# Fitting a helical minibinder to a HigA antidote protein

A protein surface that mixes oily side chains with charged and polar ones sets its partner a double problem: covering the oily parts closely without stranding a charge away from water. The site studied here, on a HigA family addiction module antidote protein from Roseococcus, posed that problem to a 93-residue minibinder.

Target sequence: MEPFLPRRPLRTPGEVLAHLFMAPLGLSGKRLAAELGVPRSRVTDILHGARGITARTAILLGQRFGNSPEFWLRLQMYHDLAVARRAMTPPPMPRPAPRPEIRLAAPPAG

Starting binder: MDDKKLKDDEDDKDIKKKSSLIQLYFLLFFLYIQEIKESGSEESSDLFKKIKKKFVKIMEKLIKDFRKKARSKAAKEIIRILLSALRFLKSME

The predicted pose of the binder on its target:
Amino acid sequence: MEPFLPRRPLRTPGEVLAHLFMAPLGLSGKRLAAELGVPRSRVTDILHGARGITARTAILLGQRFGNSPEFWLRLQMYHDLAVARRAMTPPPMPRPAPRPEIRLAAPPAG
Amino acid sequence: MDDKKLKDDEDDKDIKKKSSLIQLYFLLFFLYIQEIKESGSEESSDLFKKIKKKFVKIMEKLIKDFRKKARSKAAKEIIRILLSALRFLKSME
Repeated sequence: MEPFLPRRPLRTPGEVLAHLFMAPLGLSGKRLAAELGVPRSRVTDILHGARGITARTAILLGQRFGNSPEFWLRLQMYHDLAVARRAMTPPPMPRPAPRPEIRLAAPPAG
Repeated sequence: MDDKKLKDDEDDKDIKKKSSLIQLYFLLFFLYIQEIKESGSEESSDLFKKIKKKFVKIMEKLIKDFRKKARSKAAKEIIRILLSALRFLKSME
């Protein structure tokens, strides 16, 4: 049972597919690809995070695992947003050094 | 074909239909956990523990009911997926 549980939060659609769907059923990537009727490389690339889940693949996965294509597309969408937000968010501010407060004279009318 | 087989077929269909929504709830909850852990907020951590406890209890009841009804290989596979998701959720802090 513990070999099916990751030690860290799942981060990619491929990790969700592998750990929460394939592992409890004993499905290999080879067997899943055969069942879906897709090339093995497509499944392998998804599992490794090199390829996203498209609408066509989401339909196949939904049929295979008894959920909706929207499950897989939402999973992909949330992953894409998380990646984009991390890339667009500035790094955390370093802890500020104390800054002396300097009392400024009133500036000239500008 | 007797009344038992018809009832079993309808139970399996019901499990498959409801499972799709339940898996979406697991997905949304897992994504929420990831965002809370990335933020490091202690206030969110306390609220999260309360929500998780309720969600786990609800899912345990639903999955237990599904296990009583499931007959087909496909329905039993769905239950194994749901149990795996629940175990993963329970292992998180």

All structures and binding effects described here were predicted by computation, and none was measured. Each round made one swap in the reference, meaning the best design up to that point, and only an improvement was carried forward.

## Side chains along helices 1 and 3

The first round tried Leu31Met in the binder's helix 1, where leucine lay against target Tyr78. When the swap was applied, predicted binding stayed about flat, so leucine remained. Methionine met the same tyrosine, although binder Phe30 lost touch with target Leu20. These similarly sized nonpolar side chains apparently covered the ring about equally well.

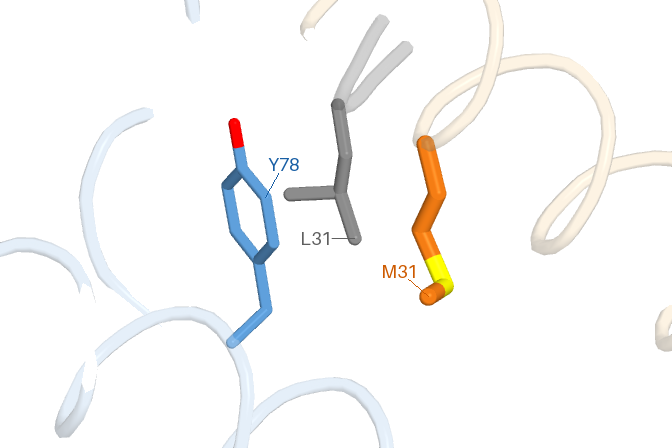
Leu31Met is shown beside target Tyr78, with the old side chain in gray, the new one in orange and the target residue in blue. Here and below, any dashes link polar atoms that lie close in one sampled model; the discussion ignores those that don't recur across predictions.

Arg80Asp replaced a helix 3 arginine that rested on target Leu25. The resulting complex was predicted to hold less tightly than the reference, and the variant could not be placed reliably. Arginine's long hydrocarbon stem can shield a leucine, something the short, negatively charged aspartate probably could not do.

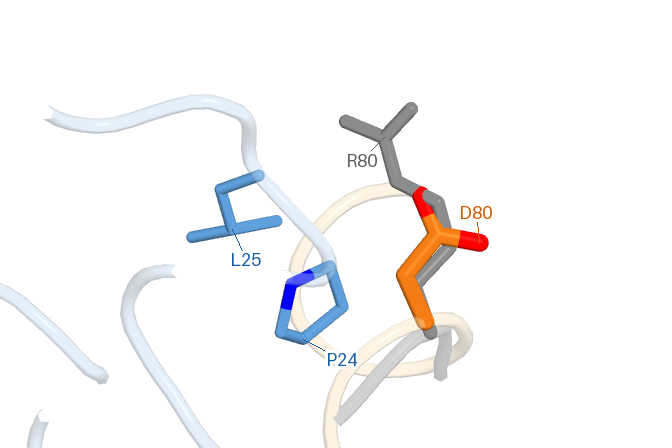
Arg80Asp is shown with target Pro24 and Leu25.

Lys37Glu reversed the charge of a helix 1 residue that only grazed target Pro9. Scoring placed its predicted binding above the reference, and it became the new reference. Glutamate also just grazed Pro9, while binder Leu27 lost contact with target Arg74. These contacts did not explain the gain, though a negative charge may have suited the arginine-rich target better.

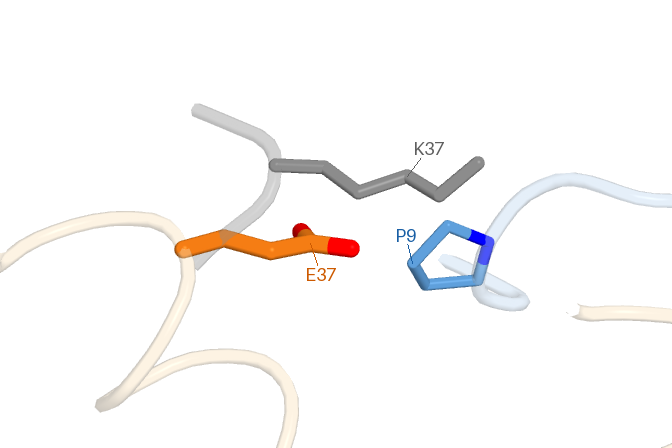
Lys37Glu appears next to target Pro9.

Arg87Asn shortened a helix 3 side chain that brushed target Leu5. The predicted consequence was roughly preserved binding, and the swap was not kept. Asparagine found no lasting partner, suggesting that the original touch had contributed little.

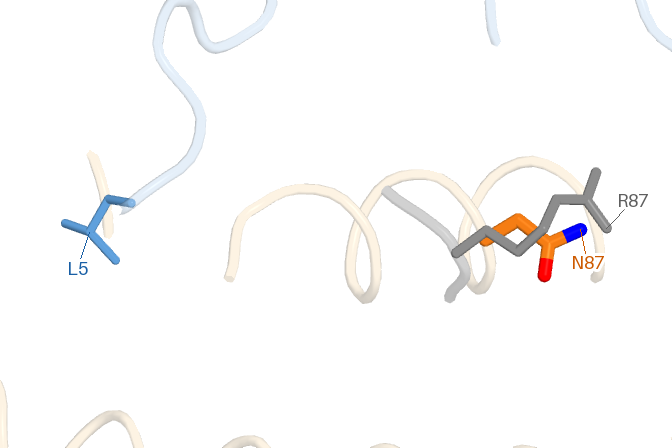
Arg87Asn is drawn with target Leu5.

Ser20Gln altered a helix 1 serine that hydrogen-bonded to the backbone of target Ser68. For this variant, computed affinity stayed about level, and serine was retained. Glutamine gave up that bond and leaned on target Asn67, while binder Phe88 parted from target Pro6. One modest interaction may simply have replaced another.

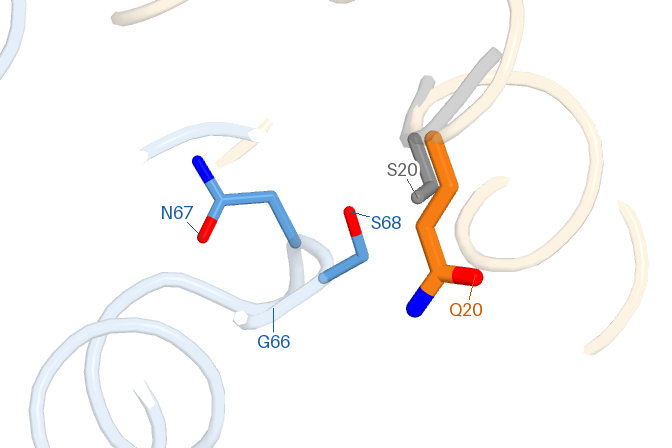
Ser20Gln is shown with target Gly66, Asn67 and Ser68.

## The middle of helix 1

Leu27Trp put a double ring where leucine nestled against target Phe71 and Leu75. Compared with the reference, its modelled binding was judged worse. The binder shifted: tryptophan reached target Val16 and Leu75 but missed Phe71, and binder Phe26 met target Leu20. The added bulk probably disturbed a fit that the new contacts could not restore.

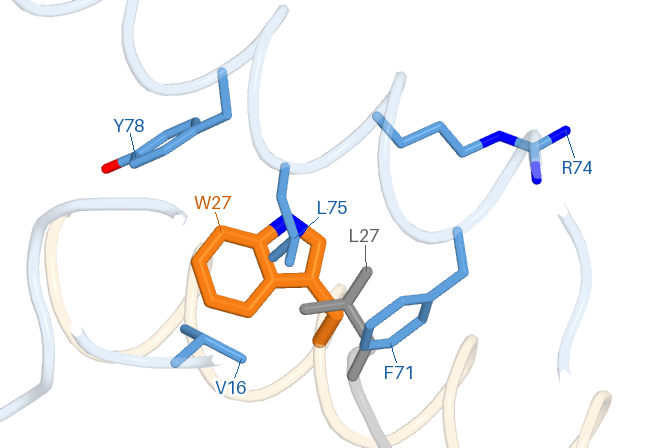
Leu27Trp appears among target Val16, Phe71, Arg74, Leu75 and Tyr78.

Phe29Leu changed a helix 1 residue with no persistent contact to the target. With this swap applied, predicted binding went up, and the reference now carried Lys37Glu/Phe29Leu. Leucine made no steady contact either, but the binder settled differently. Its Leu24, Phe26 and Leu27 gained contacts with target Phe71, Leu20 and Arg74, respectively, while its Phe88 left target Pro6 and Leu10 and its Met92 left target Pro9. The benefit therefore seemed indirect, perhaps arising from altered packing within the binder.

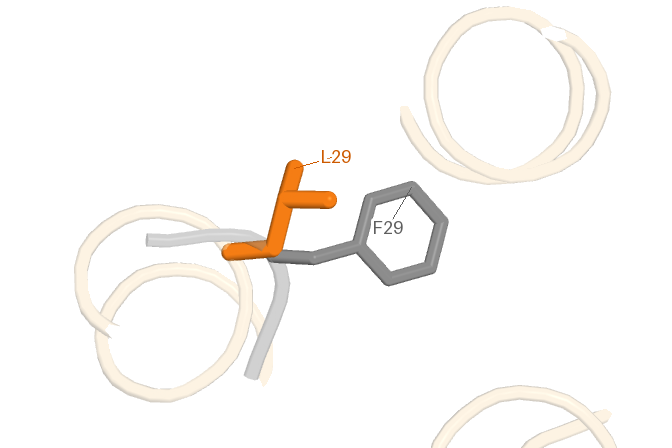
Phe29Leu is shown with no target residue near enough to draw.

Phe30Ala removed the neighboring ring, which lay across target Arg11, Val16 and Leu75. This complex was expected to be looser than the reference. Alanine kept none of those contacts, and a new one between binder Lys16 and target Gly66 did not compensate. A methyl group was presumably too small to cover that surface.

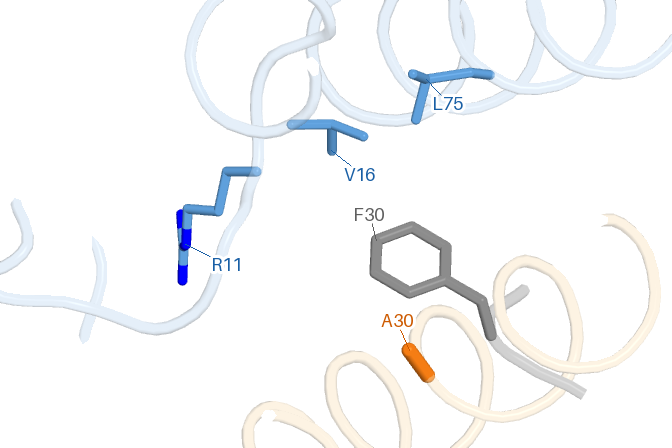
Phe30Ala is drawn with target Arg11, Val16 and Leu75.

## Around target Arg64, Phe65 and Phe71

Glu77Lys reversed a charge in helix 3, where glutamate touched target Leu25 and formed a salt bridge, a pairing of opposite charges, with target Arg64. Scoring put its predicted binding far below the reference. No dependable bound arrangement emerged, but attraction to the arginine had likely turned into repulsion.

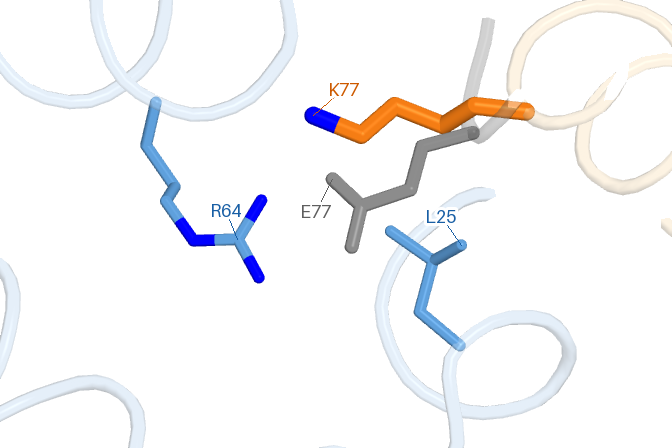
Glu77Lys is shown with target Leu25 and Arg64.

Glu77Met exchanged the same salt-bridging glutamate for an uncharged chain of similar length. The computed consequence was greatly weakened binding. Methionine contacted target Leu25 and Phe65 but could not pair with Arg64. Binder Leu24 also lost target Phe71, and binder Ile81 lost target Leu25. Avoiding repulsion was apparently not enough, which pointed to a need for the negative charge itself.

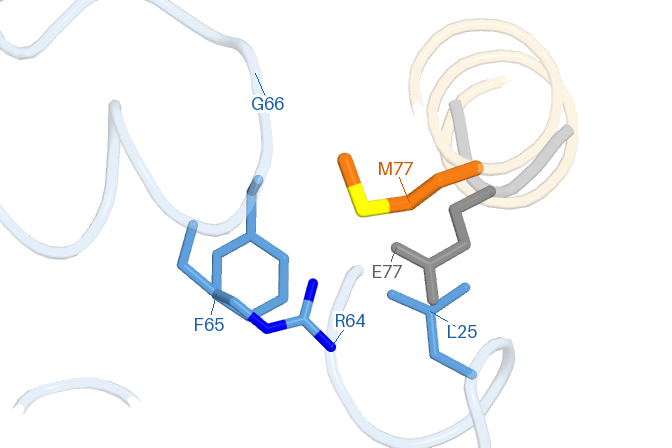
Glu77Met appears with target Leu25, Arg64, Phe65 and Gly66.

Ile81Phe enlarged a helix 3 residue tucked among target Phe21, Leu25 and Phe65. For this variant, predicted affinity fell steeply, and its placement on the target was uncertain. Isoleucine may already have filled the available space, leaving no room for a rigid ring, however hydrophobic.

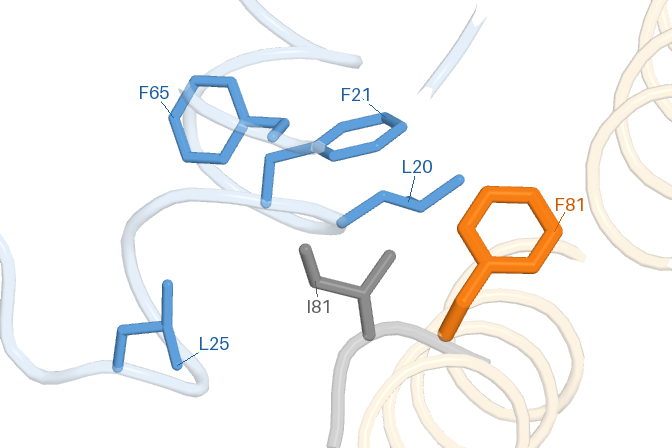
Ile81Phe is shown among target Leu20, Phe21, Leu25 and Phe65.

Leu24Ile moved the branch point of a helix 1 side chain that rested on target Phe71. Its modelled binding was judged about equivalent to the reference, which stayed unchanged. Isoleucine still met Phe71, although binder Phe88 lost target Leu20. The position seemed to accept either shape.

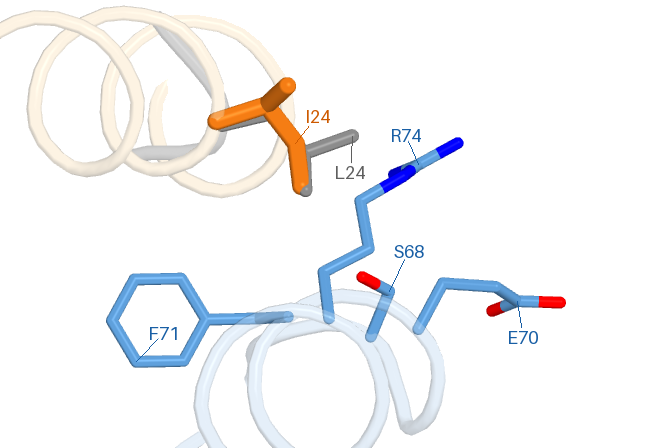
Leu24Ile is drawn with target Ser68, Glu70, Phe71 and Arg74.

## The margins of the contact surface

Ile78Gly removed a helix 3 side chain that only skimmed target Phe65 and Gly66. Once the swap was applied, predicted binding went down sharply. Glycine made no stable contact, the binder moved, and its Leu24 came away from target Phe71. Because glycine favors helices poorly and leaves a gap, the damage may have begun in the binder's own structure.

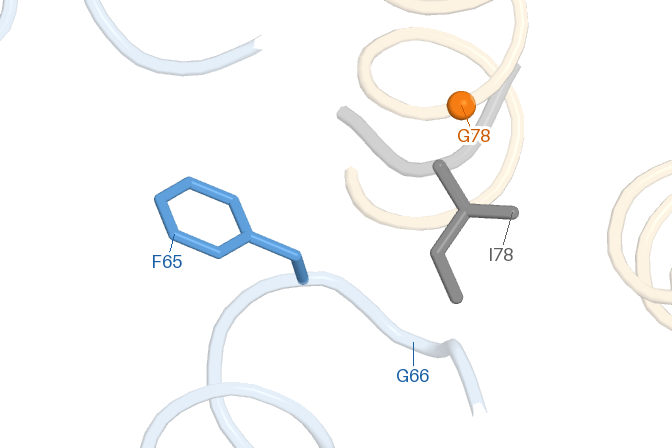
Ile78Gly appears beside target Phe65 and Gly66.

Glu35Asp trimmed one carbon from a helix 1 glutamate in glancing contact with target Tyr78. The complex was predicted to hold far less tightly than the reference. Aspartate had no steady partner, and as the binder shifted, its Phe30 lost target Val16 and its Ser84 lost target Leu20. The faint original contact hardly explained so large a loss, but aspartate's shorter reach or lower helix preference may have contributed.

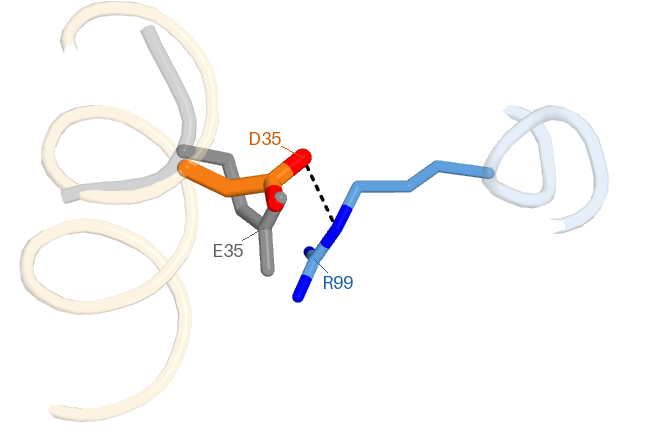
Glu35Asp is shown with target Arg99, the old binder overlaid on the new pose.

## Helix 3 opposite target Leu20 and Leu25

Ala85Ile enlarged a helix 3 residue that scarcely reached target Leu20. Scoring ranked its predicted binding above the reference, and the swap was carried forward. Isoleucine sat against Leu20, binder Ser84 gained a hydrogen bond to that leucine's backbone, and binder Lys16 met target Gly66. The extra hydrocarbon probably filled space that alanine had left open.

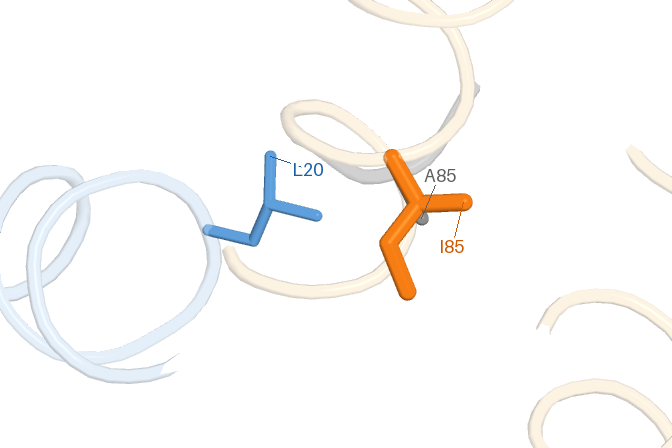
Ala85Ile is drawn next to target Leu20.

Glu77Phe placed an aromatic ring where glutamate touched target Leu25 and paired with target Arg64. The predicted consequence was much weaker binding. The ring lay against target Leu25, Arg64 and Phe65, and binder Ile78 reached target Gly66, but the salt bridge was gone. Binder Lys16, Gln23 and Ser84 also lost their packing against target Gly66, Phe21 and Leu20, respectively. As with methionine, nonpolar contact seemed a poor substitute for the charge pair.

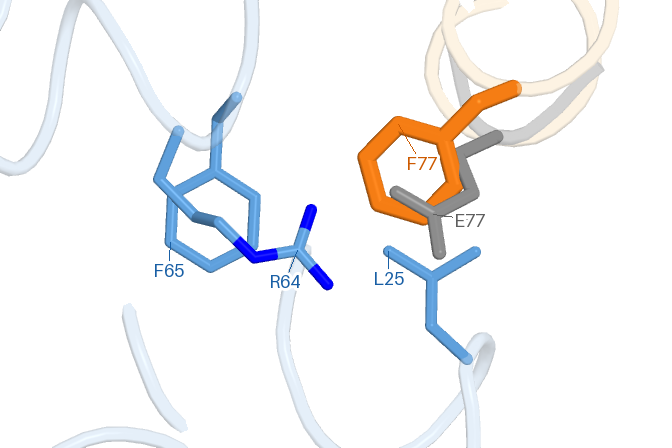
Glu77Phe appears with target Leu25, Arg64 and Phe65.

Ser84Ala took the hydroxyl from a helix 3 serine that touched target Leu20 and Pro24 and hydrogen-bonded to the Leu20 backbone. For this variant, expected affinity remained about level, so serine stayed. Alanine lost the bond but still touched both residues. A close fit may have mattered more here than a hydrogen bond that water could also supply.

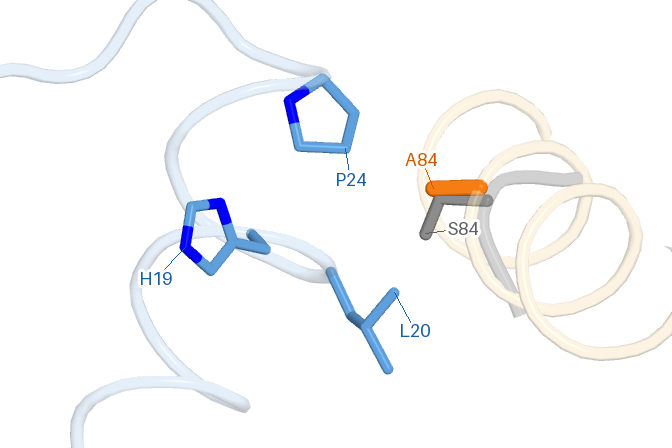
Ser84Ala is shown with target His19, Leu20 and Pro24.

Ile85Lys introduced a charge where the recently added isoleucine covered target Leu20. Against the reference, its computed binding was judged far worse, and no trustworthy placement was found. Pressing a charged group into nonpolar surroundings was the likely cost, consistent with the earlier preference for isoleucine over alanine.

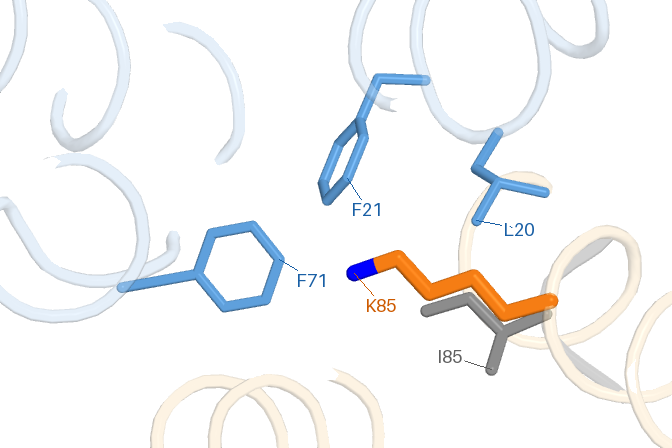
Ile85Lys is overlaid on the earlier design's pose, with target Leu20, Phe21 and Phe71.

## Helix 1 opposite target Arg74 and Leu75

Leu27Tyr replaced the leucine lying against target Phe71, Arg74 and Leu75. With tyrosine in place, predicted binding dropped a long way. The ring kept Arg74 and Leu75, but both it and binder Leu24 lost target Phe71, while binder Ser84 gained a hydrogen bond to the backbone of target His19. Tyrosine and tryptophan had both given up Phe71, suggesting that compact leucine fitted here better than a large ring.

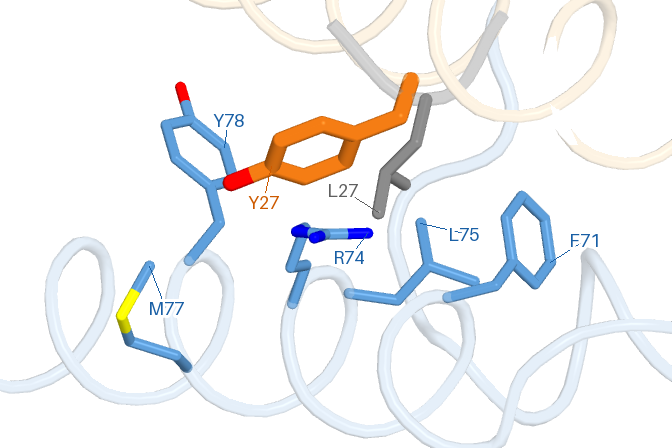
Leu27Tyr is drawn among target Phe71, Arg74, Leu75, Met77 and Tyr78.

## The whole interface

The best design overall was Phe29Leu/Lys37Glu/Ala85Ile, predicted to bind far better than the starting binder. In its model, binder Glu37 formed a salt bridge with target Arg11, a pairing not seen when that swap was first made.

Final binder: MDDKKLKDDEDDKDIKKKSSLIQLYFLLLFLYIQEIEESGSEESSDLFKKIKKKFVKIMEKLIKDFRKKARSKAAKEIIRILLSILRFLKSME

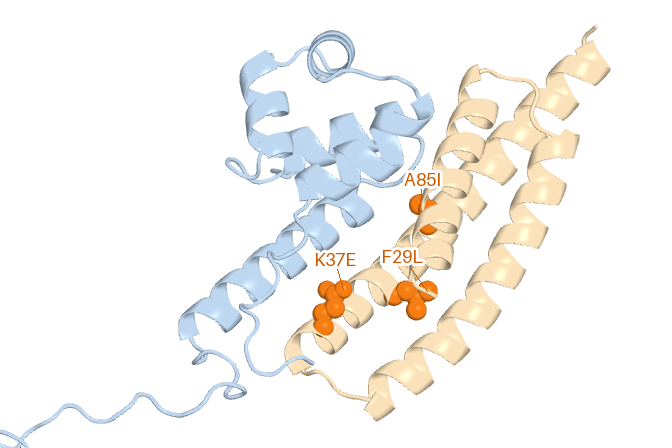
The final complex is shown with the target in pale blue, the binder in pale orange and the side chains that differ from the start as orange spheres.

The predictions favored a binder that presented closely fitted nonpolar side chains from helices 1 and 3. That meant leucine at 27 against target Phe71 and Leu75, phenylalanine at 30 over target Val16 and Leu75, isoleucine at 81 among target Phe21, Leu25 and Phe65, and isoleucine at 85 on target Leu20. Around these, they favored glutamate at binder position 77 opposite target Arg64 and at 37 near target Arg11. Binder residues with little direct contact also counted, with Leu29, Glu35 and Ile78 each preferred to the alternative compared.

Binder positions 20, 24, 31, 84 and 87 each tolerated the one substitute tried, without predicted gain. The changes to avoid, by these predictions, were aromatic rings at 27 or 81, lysine at 85, loss of the negative charge at 77, aspartate at 35 or 80, and cutting away the side chain at 30 or 78.